The site on this target, a glycoside hydrolase family 95-like protein from an unclassified Paenibacillus, posed a problem of mixed chemistry. Aliphatic and aromatic side chains on strands lay beside proline-containing loops and arginines, so a binder had to cover an uneven nonpolar surface while accommodating charge. Nothing here was measured; all structures and effects are computed predictions.

Target sequence: MLLQSHERDIHLLPALPGEWNEGSVKGLRARGGYTVNVSWANGLLEEATVTADFDGRSSVRYRGQTLDIDFTAGTSVTIGTAEEGLLRIRRGDAGTA

Starting binder, a 67-residue minibinder: SNLSEKEQLKLMKKLYEKAKEFIKNGGGTLEEFKEEYPEEYEEYKEKAGELSANLVFAMAEAAVKKQ

Predicted structure:
């Protein structure tokens, strides 16, 4: 049953081939009613914005790191990386309204 | 919880190339792709997550439509 613990996870960015060392995609849909915009450079996450259609709790994952987030319907959470590549929720996220 | 990074990249490239082929042959939407190639889509999704699988399809769409 180990796979079921990942059903609500939002994996922001997979391992990327070298020819995709930078890029962005907007409007990706994820299970649970989320819309995700993601950007990366040098093969690493720069920023992701997750917008929720519904109240709900989901885990956001990147490179073995996990942030558990309680989303509020209609709001966005912006996630970036800090020093040493640690995931960090940016100021002005869900619940700041 | 997953395959090595090299194995994940192999699965991603496999899905990416299949998606490009689907789109070049007149295929359209992600939902149509999932219906036509469910095993390929689900194999990568199980290892990398649904958002990652959808990212790969979006990258394939962008690549084909820029040609």
């Amino acid at each position: 049953m180990l796979l079921q613990s990942h059903e609500r996870d939002i994996h922001l960015l997979p391992a990327l081939p070298g020819e995709w060392n930078e890029g962005s995609v907007k409007g990706l849909r994820a299970r649970g009613g989320y819309t995700v915009n993601v950007s990366w450079a040098n093969g690493l996450l720069e920023e992701a914005t997750v917008t929720a259609d519904f109240d709900g709790r989901s885990s956001v994952r990147y490179r073995g790191q996990t942030l558990d987030i309680d989303f509020t319907a209609g709001t966005s959470v912006t996630i970036g990386t800090a020093e040493e590549g640690l995931l960090r929720i940016r100021r002005g996220d869900a619940g700041t309204a | 919880s997953n395959l090595s990074e090299k194995e994940q990249l192999k699965l991603m490239k496999k899905l990416y190339e299949k998606a490009k082929e689907f789109i070049k042959n007149g295929g359209g939407t992600l939902e149509e792709f999932k219906e036509e190639y469910p095993e390929e889509y689900e194999e990568y999704k199980e290892k990398a997550g649904e958002l990652s699988a959808n990212l790969v399809f979006a990258m394939a769409e962008a690549a084909v439509k820029k040609q």

In the starting model, binder helix 1 lay along the target loop from A15 to W20. Binder helix 4 covered the target's P14, W20 and strand residues V25, L28, V36 and W40, and made polar contacts with its R29 and R31. Each trial altered the baseline, meaning the best design up to that point.

## Trial 1

S52->F enlarged a helix 4 serine that rested against target P14. Predicted binding was lower. The phenylalanine still met P14, and binder L55 gained target W20, but binder E5, L9 and L55 lost target A15, L16 and P14, respectively. The ring may have displaced its neighbors.

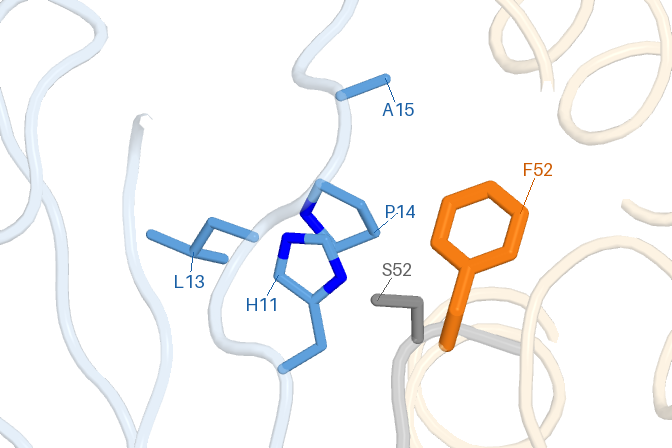
S52->F near target H11, L13, P14 and A15, with the old side chain gray, the new one orange and target residues blue. The close-ups each come from a single predicted structure, whose polar contacts are dashed; only those that persist from model to model count as bonds in the text.

## Trial 2

K45->V removed a helix 3 positive charge close to target R31. Compared with the baseline, it produced looser predicted binding. The valine touched R31, and binder E42 formed a salt bridge with that arginine. These apparently favorable contacts did not explain the result.

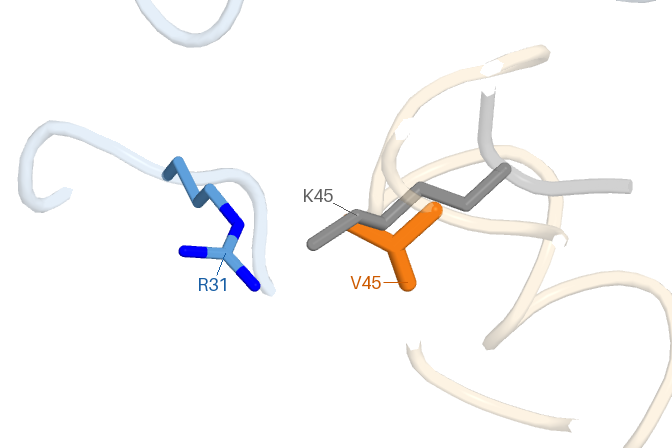
K45->V beside target R31.

## Trial 3

L51->I altered a helix 4 leucine that contacted target L12, L28 and V36. The binder was predicted to hold the target more tightly, and this variant became the baseline. Isoleucine kept L28 and V36 and exchanged L12 for A30, which binder E50 also gained. Branching nearer the backbone probably suited this nonpolar patch.

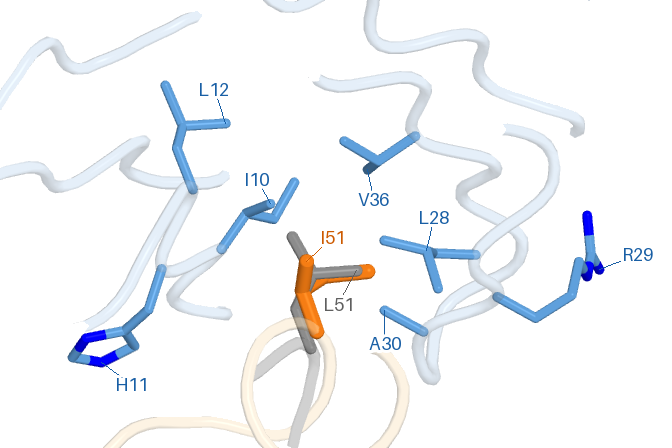
L51->I among target L12, L28, A30 and V36.

## Trial 4

M12->I, N54->W and L55->F were combined. In helix 1, M12 had contacted target P14, L16, P17 and W20. In helix 4, N54 had hydrogen-bonded to the target's R29 backbone, and L55 had touched its P14, V25, L28 and W40. With these installed, the binder was predicted to be far inferior. No reliable binding arrangement emerged; crowding by the two aromatics was one possible cause.

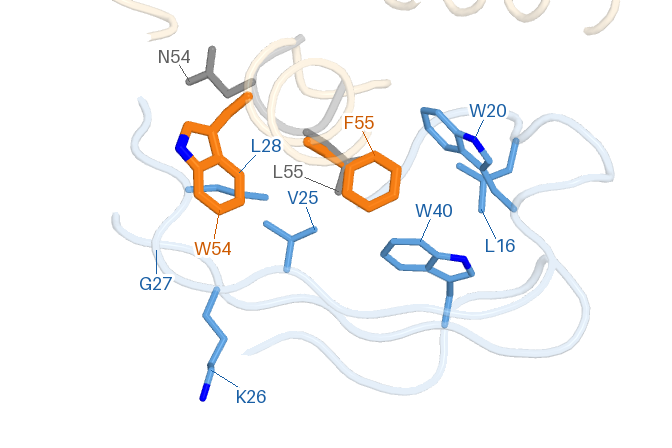
L55->F and N54->W, overlaid on the baseline's pose, near target W20, V25, L28 and W40.

## Trial 5

G49->Y replaced a loop glycine that grazed target H11. In helix 4, L55->F enlarged the leucine over target P14, V25, L28 and W40, and V56->T made a marginal contact with target W20 more polar. The set was predicted to be strongly destabilizing for binding. The complex could not be modelled with confidence. L55->F was shared with trial 4, but neither trial isolated it.

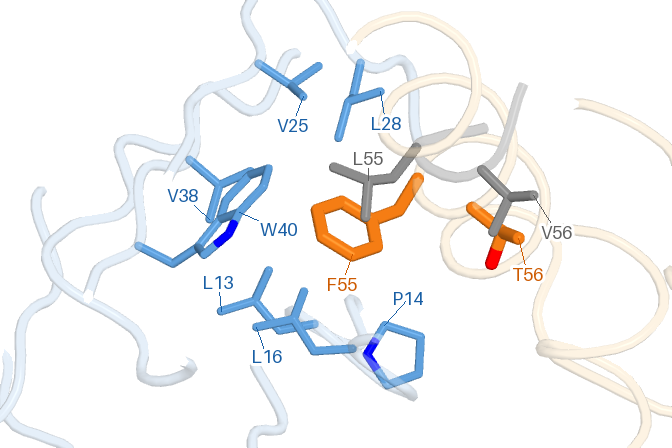
L55->F and V56->T near target P14, V25, L28 and W40.

## Trial 6

G49->E, E50->Q and A58->D came together. G49 had skimmed target H11; in helix 4, E50 had contacted target A30 and hydrogen-bonded to the R31 backbone, and A58 had touched target V25. Relative to the baseline, the variant was a much poorer predicted binder. Its placement was uncertain. A carboxylate beside nonpolar V25 could be costly, though the other changes may have contributed.

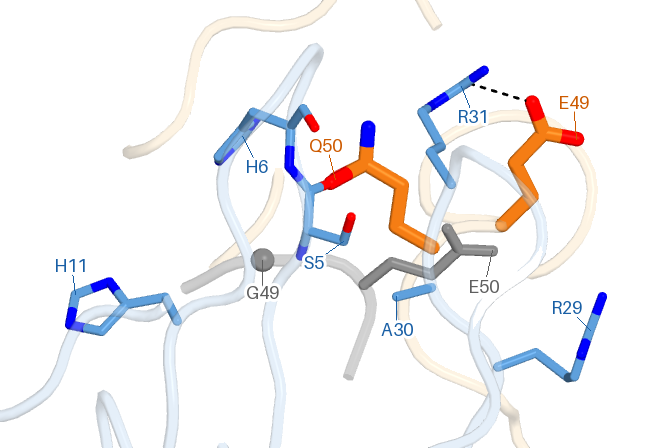
E50->Q and G49->E near target H11, R29, A30 and R31.

## Trial 7

Y44->S shortened a helix 3 tyrosine that only brushed target P14. Computed binding was much lower, with no dependable docking position. So slight a contact could hardly explain the loss; the ring may instead have supported the binder's own fold.

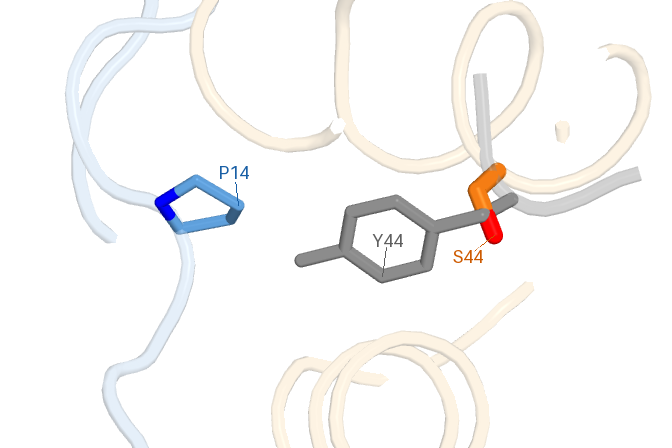
Y44->S near target P14.

## Trial 8

Q8->I replaced a helix 1 glutamine in faint contact with target A15. It produced tighter predicted binding and was carried forward alongside I51. Isoleucine settled against A15, and binder M12 shifted from target P14 to A15. A nonpolar side chain probably covered the alanine's methyl group better than an amide had.

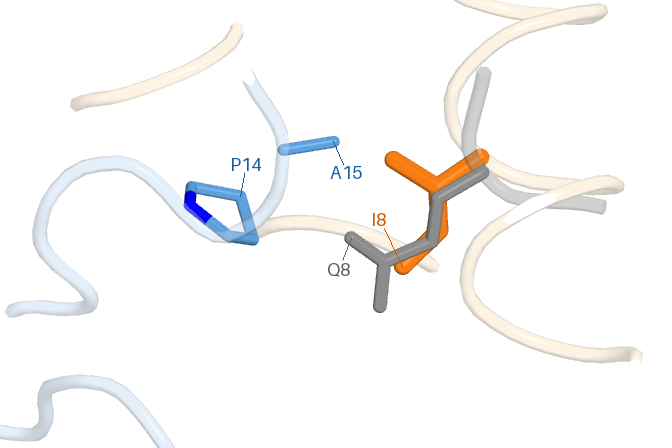
Q8->I beside target P14 and A15.

## Trial 9

L9->K put a charge in place of the helix 1 leucine resting on target A15 and P17. The modelled hold on the target was far looser. Lysine retained only A15, and binder M12 lost its own contact with that residue. A flexible, charged chain seemed a poor substitute on this nonpolar loop.

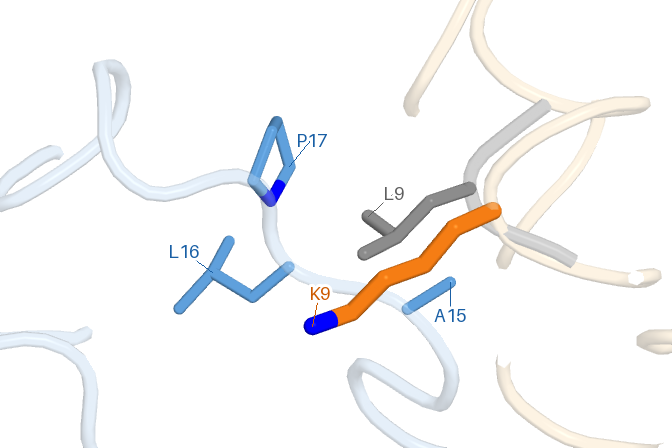
L9->K near target A15, L16 and P17.

## Trial 10

L9->M exchanged the same leucine, over target A15 and P17, for an unbranched nonpolar residue. This binder was predicted to be markedly inferior. Methionine reached target A15, L16 and P17, and binder I8 gained target P14, but I8 and M12 lost A15 and binder L55 lost target W20. Leucine's shape, as well as its hydrophobicity, apparently helped seat the binder.

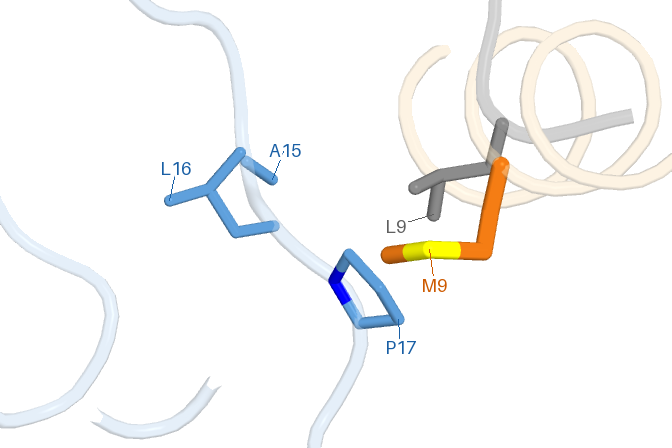
L9->M near target A15, L16 and P17.

## Trial 11

L9->Q, K45->F and M59->K replaced the leucine on target A15 and P17, the lysine near target R31, and a helix 4 methionine against target W20 and W40. The computed verdict was severe destabilization of binding. No trustworthy complex was obtained. Two nonpolar contacts had turned polar, a plausible cause, though individual effects were unresolved.

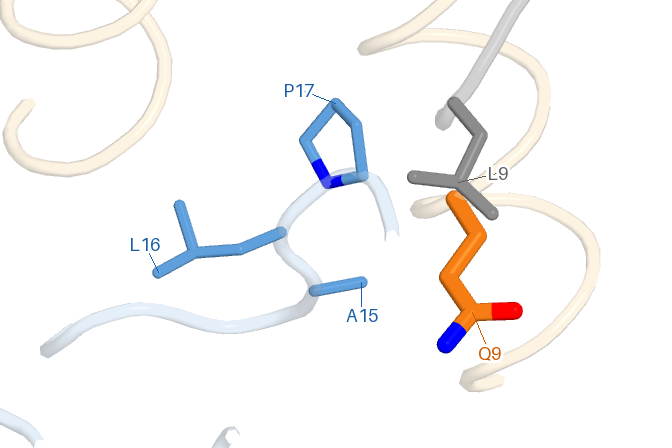
L9->Q near target A15, L16 and P17.

## Trial 12

E50->A truncated the glutamate that touched target A30 and hydrogen-bonded to the R31 backbone. It made the design a far poorer predicted binder, whose position could not be assigned reliably. Alanine presumably lacked the reach and polarity to anchor this part of the interface.

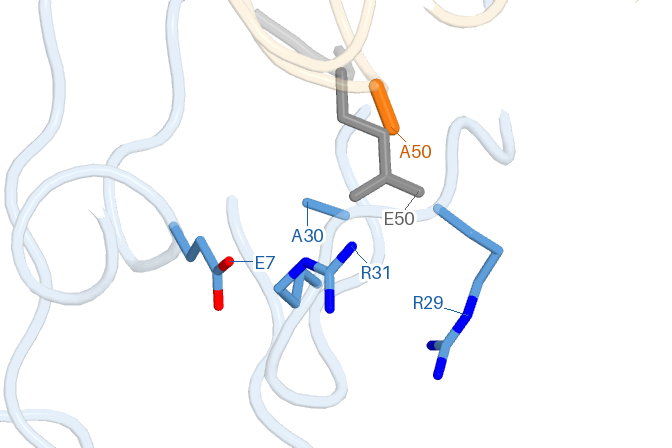
E50->A near target R29, A30 and R31.

## Trial 13

E5->V, S52->A and L55->Y were combined. E5, in helix 1, had grazed target P14 and A15; S52 had touched P14; and L55 had contacted target W20, V25, L28 and W40. Predicted binding fell sharply, and the binding mode was unresolved. Tyrosine may have fitted poorly in the nonpolar cluster, but this trial could not separate the changes.

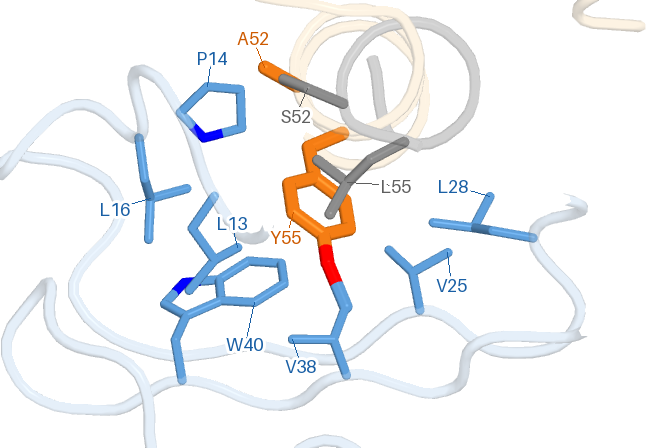
L55->Y and S52->A near target P14, V25, L28 and W40.

## Trial 14

Y44->W and V56->H altered residues lightly touching target P14 and W20, respectively, while I51->L restored leucine against target L28, A30 and V36. Together they produced much looser predicted binding, without a credible arrangement of the chains. The reversion undid an earlier gain, but the starting design had docked with leucine, so the new rings may also have interfered.

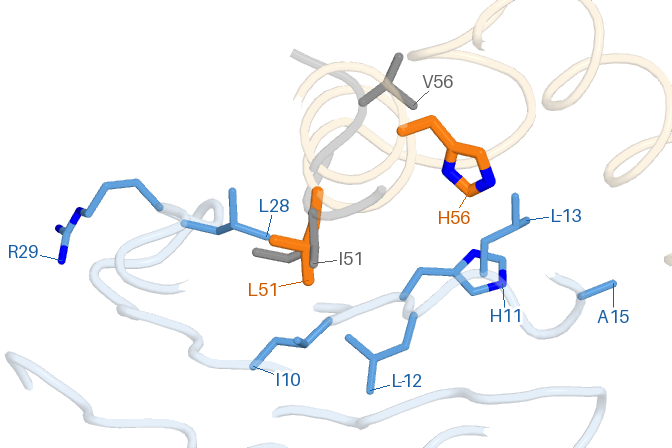
I51->L and V56->H near target H11, L12, L13 and L28.

## Trial 15

L55->Y alone replaced the leucine amid target W20, V25, L28 and W40. The binder was expected to hold the target far more loosely, and could not be placed with confidence. The cluster probably lacked room for a ring or a partner for its hydroxyl. This change could by itself have accounted for trial 13.

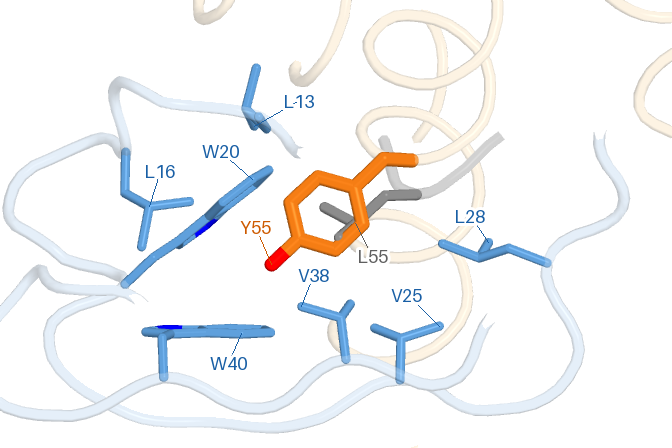
L55->Y among target W20, V25, L28 and W40.

## Trial 16

L9->E introduced an acid where leucine met target A15 and P17. The result was a greatly inferior predicted binder. Glutamate merely skimmed target P17 and G18, while binder I8 lost target A15 and binder L55 lost target W20. With the lysine and methionine results, this suggested a need for leucine's branched, nonpolar shape.

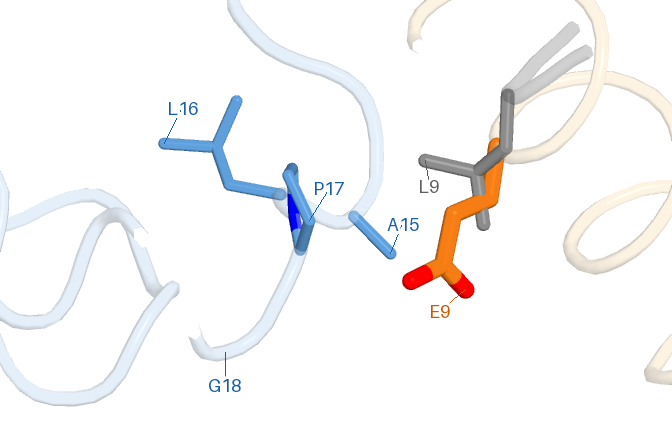
L9->E near target A15, L16, P17 and G18.

## Trial 17

N54->Y replaced the asparagine hydrogen-bonded to the target's R29 backbone. It was computed to destabilize binding heavily. Tyrosine lay against target L28, but the hydrogen bond vanished and binder L55 lost target W20. The new nonpolar contact apparently could not replace a short polar link to the strand.

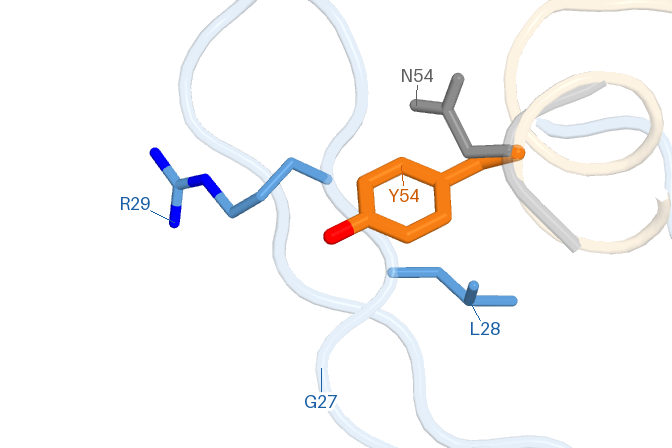
N54->Y near target G27, L28 and R29.

## Trial 18

E5->D, I8->E and E50->Y replaced the glutamate grazing target P14 and A15, the isoleucine on A15, and the glutamate engaging target A30 and R31. Relative to the baseline, the variant was a far poorer predicted binder, with no well-defined complex. Earlier trials implicated both I8 and E50, but the loss could not be apportioned.

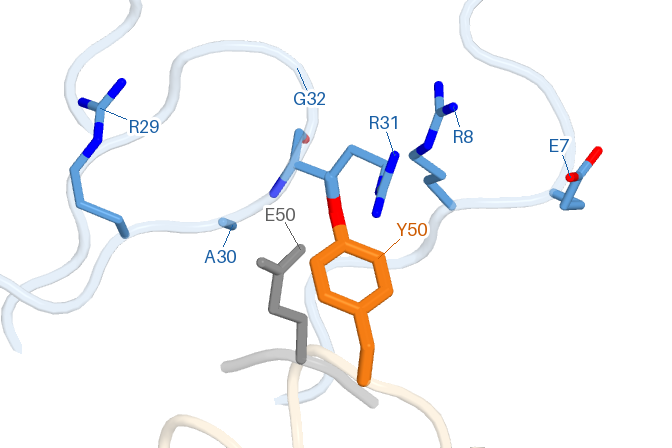
E50->Y near target R29, A30 and R31.

## Trial 19

K45->V, A48->I and S52->F replaced the lysine near target R31, a helix 3 alanine skimming target H11 and P14, and the serine on P14. Predicted binding was higher, and all three were kept. F52 spread across target L13, P14 and A15, whereas V45 and I48 only brushed R31 and P14, respectively. Binder E42 formed a salt bridge with R31, E50 gained contact with it, I8 gained P14, and M12 lost A15.

K45->V and S52->F had each lowered predicted binding in the starting design. Their pairing, A48->I, or the presence of I8 and I51 may have allowed a better fit, but no single change could be credited.

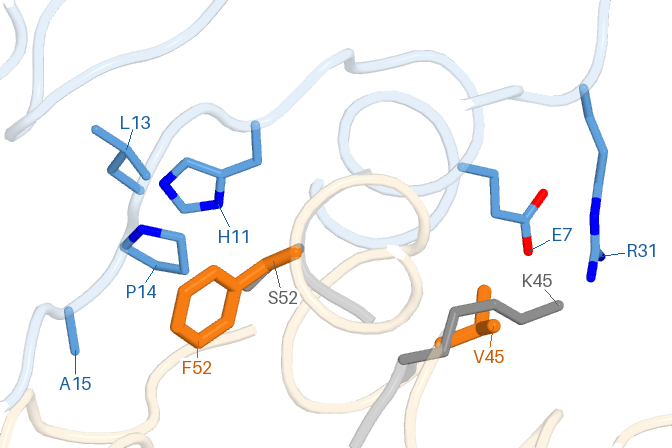
S52->F and K45->V near target L13, P14, A15 and R31.

## What the predictions favor

The best design carried Q8->I, K45->V, A48->I, L51->I and S52->F. Its modelled interface was confident, and its predicted binding was far better than that of the start.

Final binder: SNLSEKEILKLMKKLYEKAKEFIKNGGGTLEEFKEEYPEEYEEYVEKIGEIFANLVFAMAEAAVKKQ

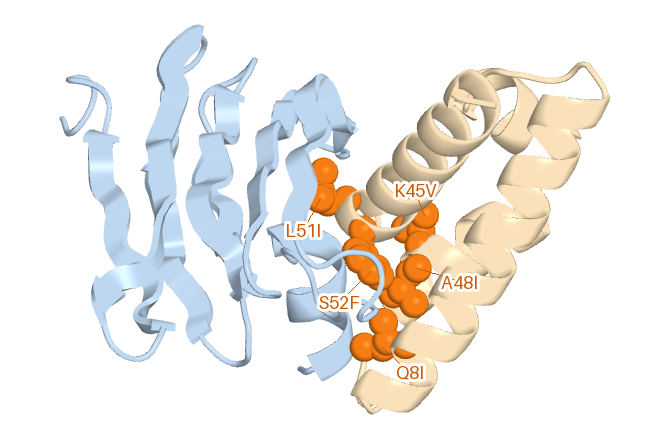
The final complex, with the target pale blue, the binder pale orange and side chains that differ from the start shown as orange spheres.

The predictions favor closely fitted aliphatic side chains over the target's nonpolar surface: binder I8 and L9 on the P14 to P17 loop, I51 against L28, A30 and V36, and L55 amid W20, V25, L28 and W40. Binder M12, Y16, V56 and M59 completed the cover of target W20, although none was tested alone. Binder F52 suited the target's L13 to A15 stretch only in the final combination.

Toward the arginines, the predictions favor binder N54 for the target's R29 backbone and E50 for the backbone and charge of R31, with E42 adding a salt bridge. They argue against charged residues or methionine at binder position 9, tyrosine at 54 or 55, and truncation of E50 or of Y44, despite that tyrosine's slight contact with the target.